# Designing a minibinder against a type II secretion system F family protein

The target, from Pediococcus acidilactici: MAKLPTKYIRTTSTGKIPLADQAFIFSTMVDLLKMGISLRKSVDFIRIMRPSIAKPMQNVIEQLQRGQSFSAAFQPYVSTNIYYQLAIADQHGGLVRTLNTIAQIFTSQEQQRKNYGQ

The starting binder, 64 residues with three helices: MREKLAKRTAEEARRNPEVKRDFLEFAEDIREDAESGDSDDSDSDKALIRFLDAIEKRIKEGEQ

The site centers on a hydrophobic patch formed by target Leu32, Met35, Ile37, Phe45, Ile48 and Met49, with charged residues such as Asp31, Arg40 and Lys41 around it. All three binder helices touch the target. Every structure and every change in binding here comes from prediction, not measurement. Each design is made from the running best and compared with it.

## Helices 2 and 3 at the patch

The first design combines F26I in helix 2 with L48F in helix 3, and is predicted to weaken binding greatly. Originally, binder Phe26 lies against target Asp44, Phe45 and Ile48, and binder Leu48 against target Ile37 and Lys41. The mutant cannot be placed reliably on the target. Shrinking one side chain while enlarging another may spoil the fit, but their effects cannot be separated.

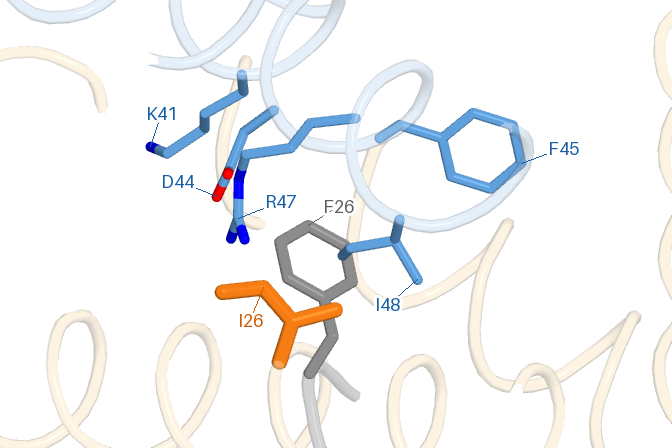
F26I beside target Asp44, Phe45 and Ile48, with the old side chain gray, the new one orange and target residues blue. Dashes in these pictures mark polar contacts in a single prediction; some don't hold up in repeat predictions, and the text doesn't count them.

## Helices 1 and 3

E11G, in helix 1, leaves predicted binding essentially unchanged. Neither glutamate nor glycine makes a lasting target contact here, and the starting design remains the running best.

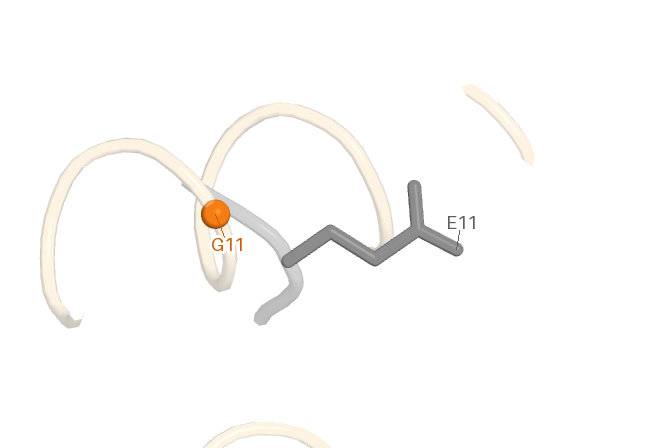
E11G, with no target residue near enough to draw.

F51K, in helix 3, underperforms severely in silico. Binder Phe51 rests on target Leu32, Met35 and Phe45, whereas the lysine variant has no dependable bound arrangement. Burying a charge among these nonpolar side chains is probably costly.

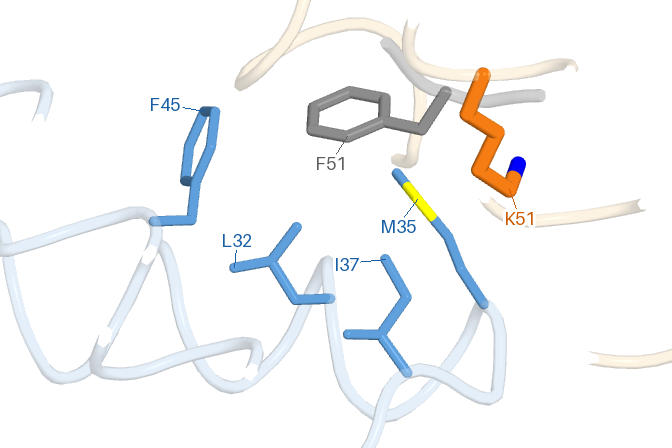
F51K laid onto the earlier design's pose, beside target Leu32, Met35, Ile37 and Phe45.

Together, R8H and L48Y are predicted to weaken binding. Binder position 8 has no persistent contact before or after. Binder Tyr48 keeps target Ile37 but loses Lys41. Elsewhere, binder Leu5 leaves target Thr28, and binder Ser44 loses its hydrogen bond to the backbone of target Ser38. The tyrosine may be too bulky, although it is not tested alone.

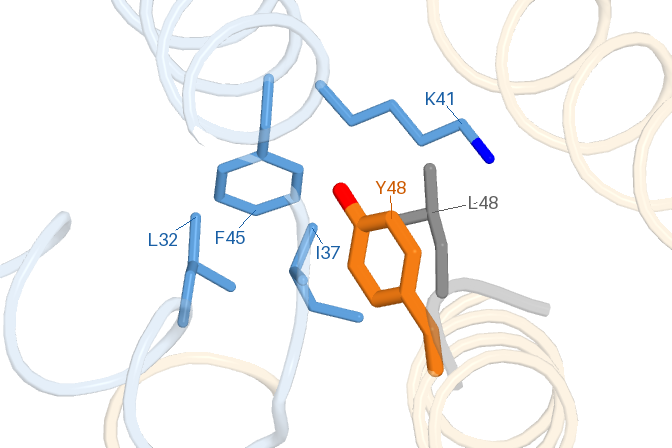
L48Y with target Leu32, Ile37, Lys41 and Phe45.

## The binder's amino terminus

The design carrying M1D and L5T outperforms the running best in silico. Binder Met1 lies against target Asp31 and Lys34, while its aspartate replacement only grazes Asp31. In helix 1, binder Leu5 contacts target Thr28 and Leu32, while threonine instead hydrogen-bonds to target Asp31. A small polar residue may suit this charged edge, though either mutation could be responsible. Both are carried forward.

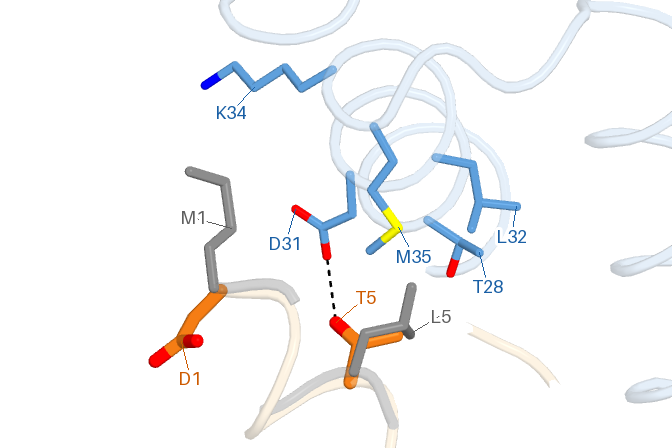
L5T and M1D near target Thr28, Asp31, Leu32, Lys34 and Met35.

## Around target Phe45 and Met49

Pairing I30Y in helix 2 with F51W is predicted to weaken binding sharply. Binder position 30 only brushes target Lys41 in either form, and binder Trp51 keeps target Leu32, Met35 and Phe45. The neighbors change: binder Phe26 loses target Asp44, binder Ser44 loses its hydrogen bond, and binder Leu48 trades target Lys41 for Met35. The added bulk plausibly shifts the whole interface.

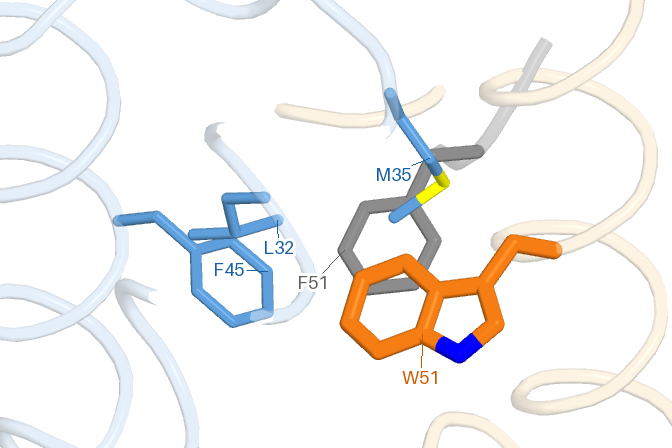
F51W against target Leu32, Met35 and Phe45.

With A13Y, in helix 1, the design performs about as well as the running best in silico. Tyrosine settles against target Met49, which alanine hardly reaches, and binder Arg8 gains a hydrogen bond to target Thr28. These added contacts bring no clear benefit, and the mutation is not kept.

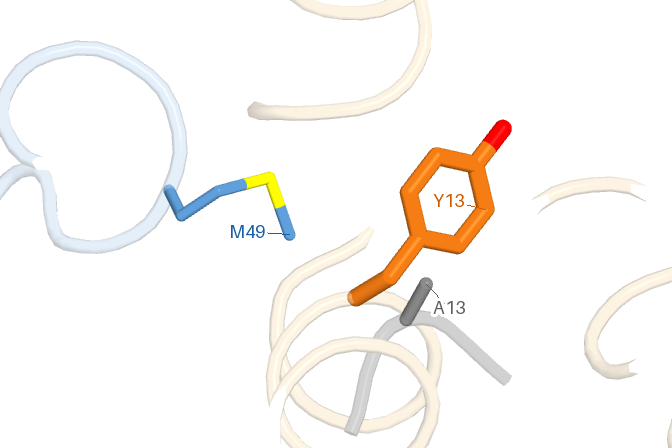
A13Y next to target Met49.

T9F, one helical turn earlier, is predicted to strengthen binding. Threonine touches target Phe45 and Met49; phenylalanine keeps both and also reaches Phe24 and Thr28. Binder Thr5 exchanges its hydrogen bond with target Asp31 for contact with Met35, and binder Ala47 meets target Gly36. The ring probably covers nonpolar surface that threonine leaves open. This design becomes the running best.

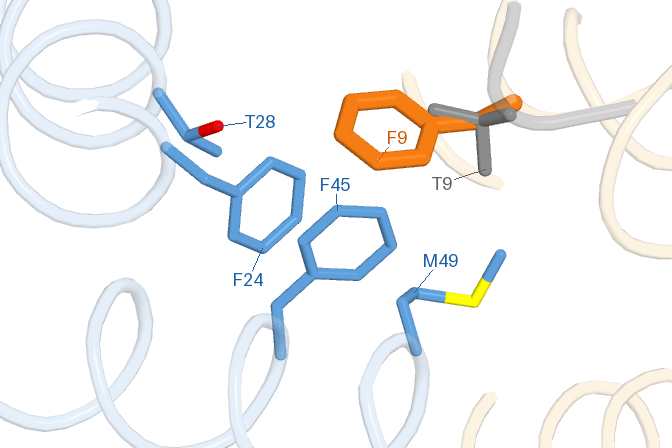
T9F among target Phe24, Thr28, Phe45 and Met49.

## Along helices 2 and 3

The charge reversal E18K makes no appreciable difference to predicted binding. Neither side chain at this helix 2 position steadily engages the target, and glutamate stays.

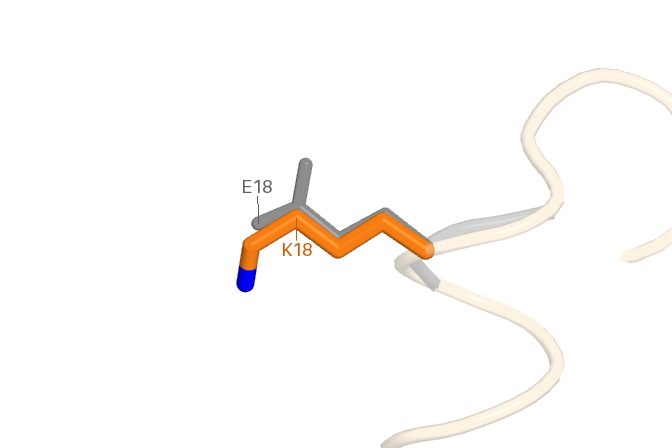
E18K, with no target residue in drawing range.

F51I underperforms the running best in silico. Binder Phe51 now spans target Leu32, Met35, Ile37 and Phase45's ring, but isoleucine retains only Met35. A salt bridge gained between binder Asp45 and target Lys41 does not make up the difference. Hydrophobicity alone seems insufficient here: the reach and flat shape of phenylalanine probably matter too.

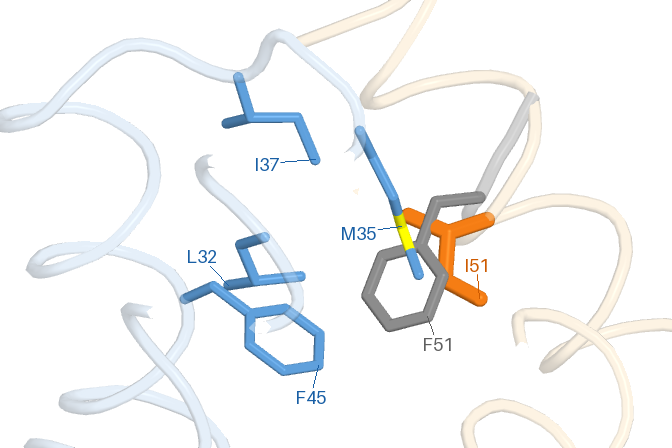
F51I with target Leu32, Met35, Ile37 and Phe45.

## The rim and outer surface

Combining R2M with D40E leaves predicted binding about level. In helix 1, methionine contacts target Met35 just as arginine does. Binder Asp40, in a loop, forms a salt bridge with target Arg40 that glutamate does not maintain. Neither mutation is kept.

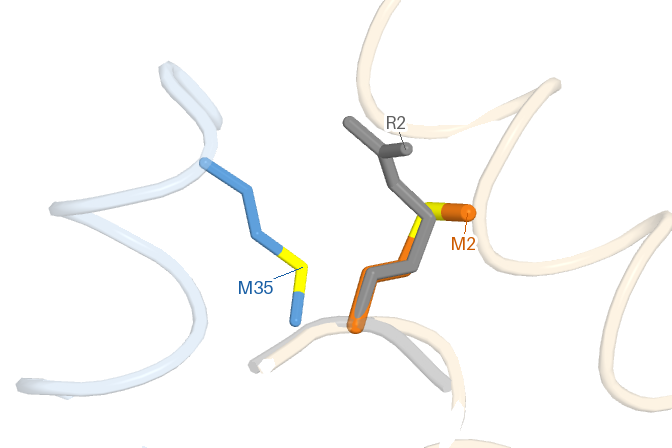
R2M beside target Met35.

D29A, in helix 2, is neutral in silico and is not adopted. Neither residue holds a contact with the target, which may explain why the charge is dispensable.

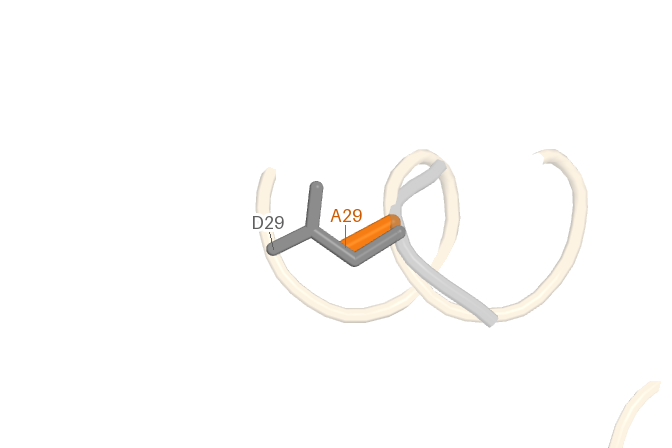
D29A, with no target residue close enough to show.

The loop mutations D40E and D41N together roughly match the running best in silico. The salt bridge to target Arg40 disappears again, while binder position 41 has no stable partner either way. Two designs now suggest that this bridge adds little, perhaps because water competes for the charges. The running best stands.

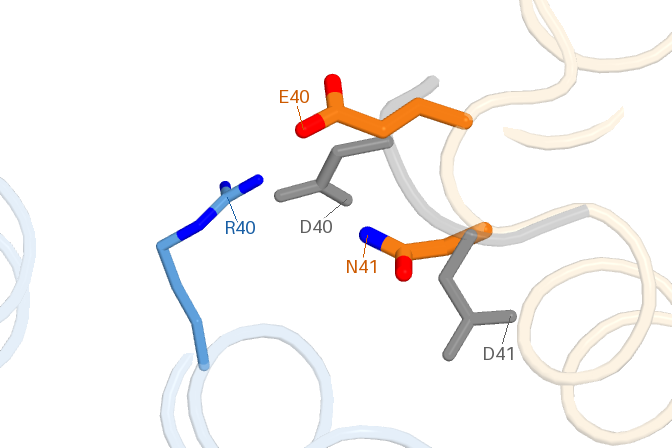
D40E and D41N near target Arg40.

Predicted binding hardly moves with D53T. This helix 3 position makes no sustained target contact with either side chain, and aspartate is retained.

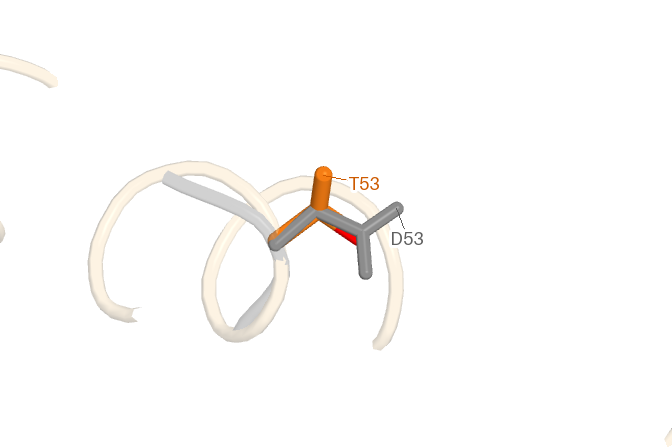
D53T, with no target residue near enough to appear.

## Beside target Ile37 and Lys41

L48I performs on a par with the running best in silico and is not carried forward. Isoleucine has the size and nonpolar character of leucine, and it preserves the contacts with target Ile37 and Lys41.

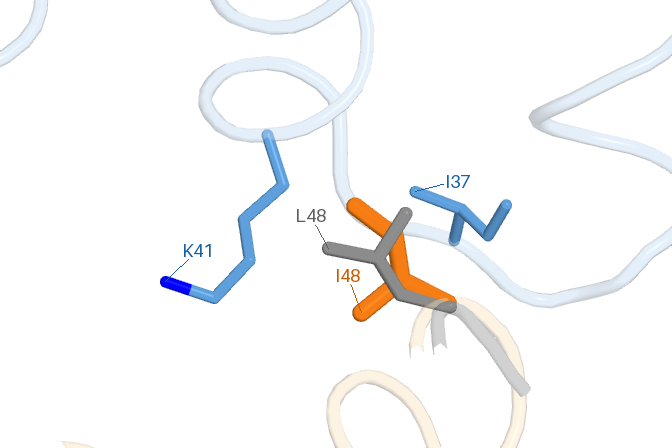
L48I against target Ile37 and Lys41.

I30F with L48V is predicted to weaken binding substantially. Binder Phe30 still touches target Lys41, while binder Val48 keeps target Ile37 and swaps Lys41 for Phe45. Binder Ser44 gains a hydrogen bond to the backbone of target Gly36, but binder Phe9 loses target Phe24, and binder Phe23 and Ile55 both lose target Phe45. The pair appears to disturb packing across the center, and neither mutation can be singled out.

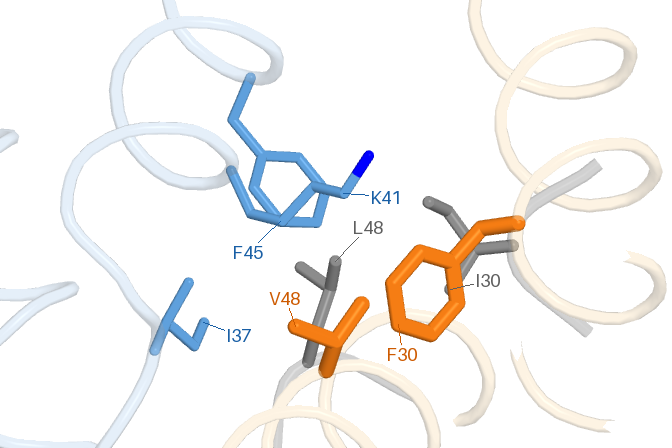
L48V and I30F with target Ile37, Lys41 and Phe45.

## The whole interface

The overall best design carries M1D, L5T and T9F, and far outperforms the starting binder in silico.

Its sequence: DREKTAKRFAEEARRNPEVKRDFLEFAEDIREDAESGDSDDSDSDKALIRFLDAIEKRIKEGEQ

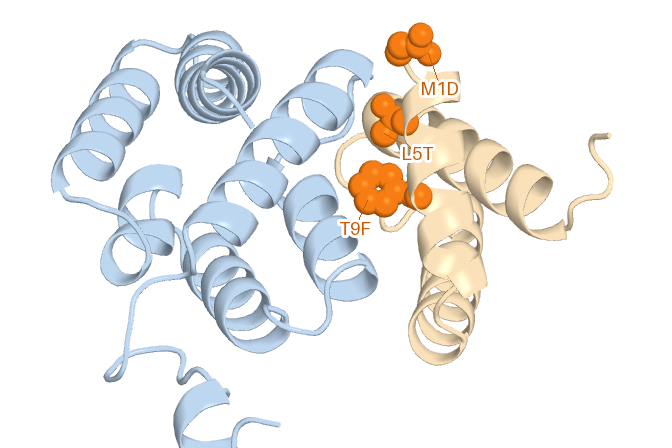
The final complex, with the target pale blue, the binder pale orange and the side chains changed by M1D, L5T and T9F as orange spheres.

The predictions favor a close-fitting nonpolar surface around target Phe45. Phenylalanine is preferred at binder position 9, where it extends to target Phe24, and at position 51, where it spans target Leu32, Met35, Ile37 and Phe45. Binder Phe23, Phe26, Leu52 and Ile55 complete this cluster, though none is varied alone. Binder position 48 suits a medium aliphatic side chain, leucine or isoleucine, against target Ile37 and Lys41. At the amino terminus, binder Asp1 and Thr5 are favored as a pair.

The predictions disfavor lysine or isoleucine at binder position 51, as well as the paired mutations that put larger aromatic residues at positions 30, 48 or 51. Altering charges that make no target contact, or losing the salt bridge to target Arg40, has little computed effect.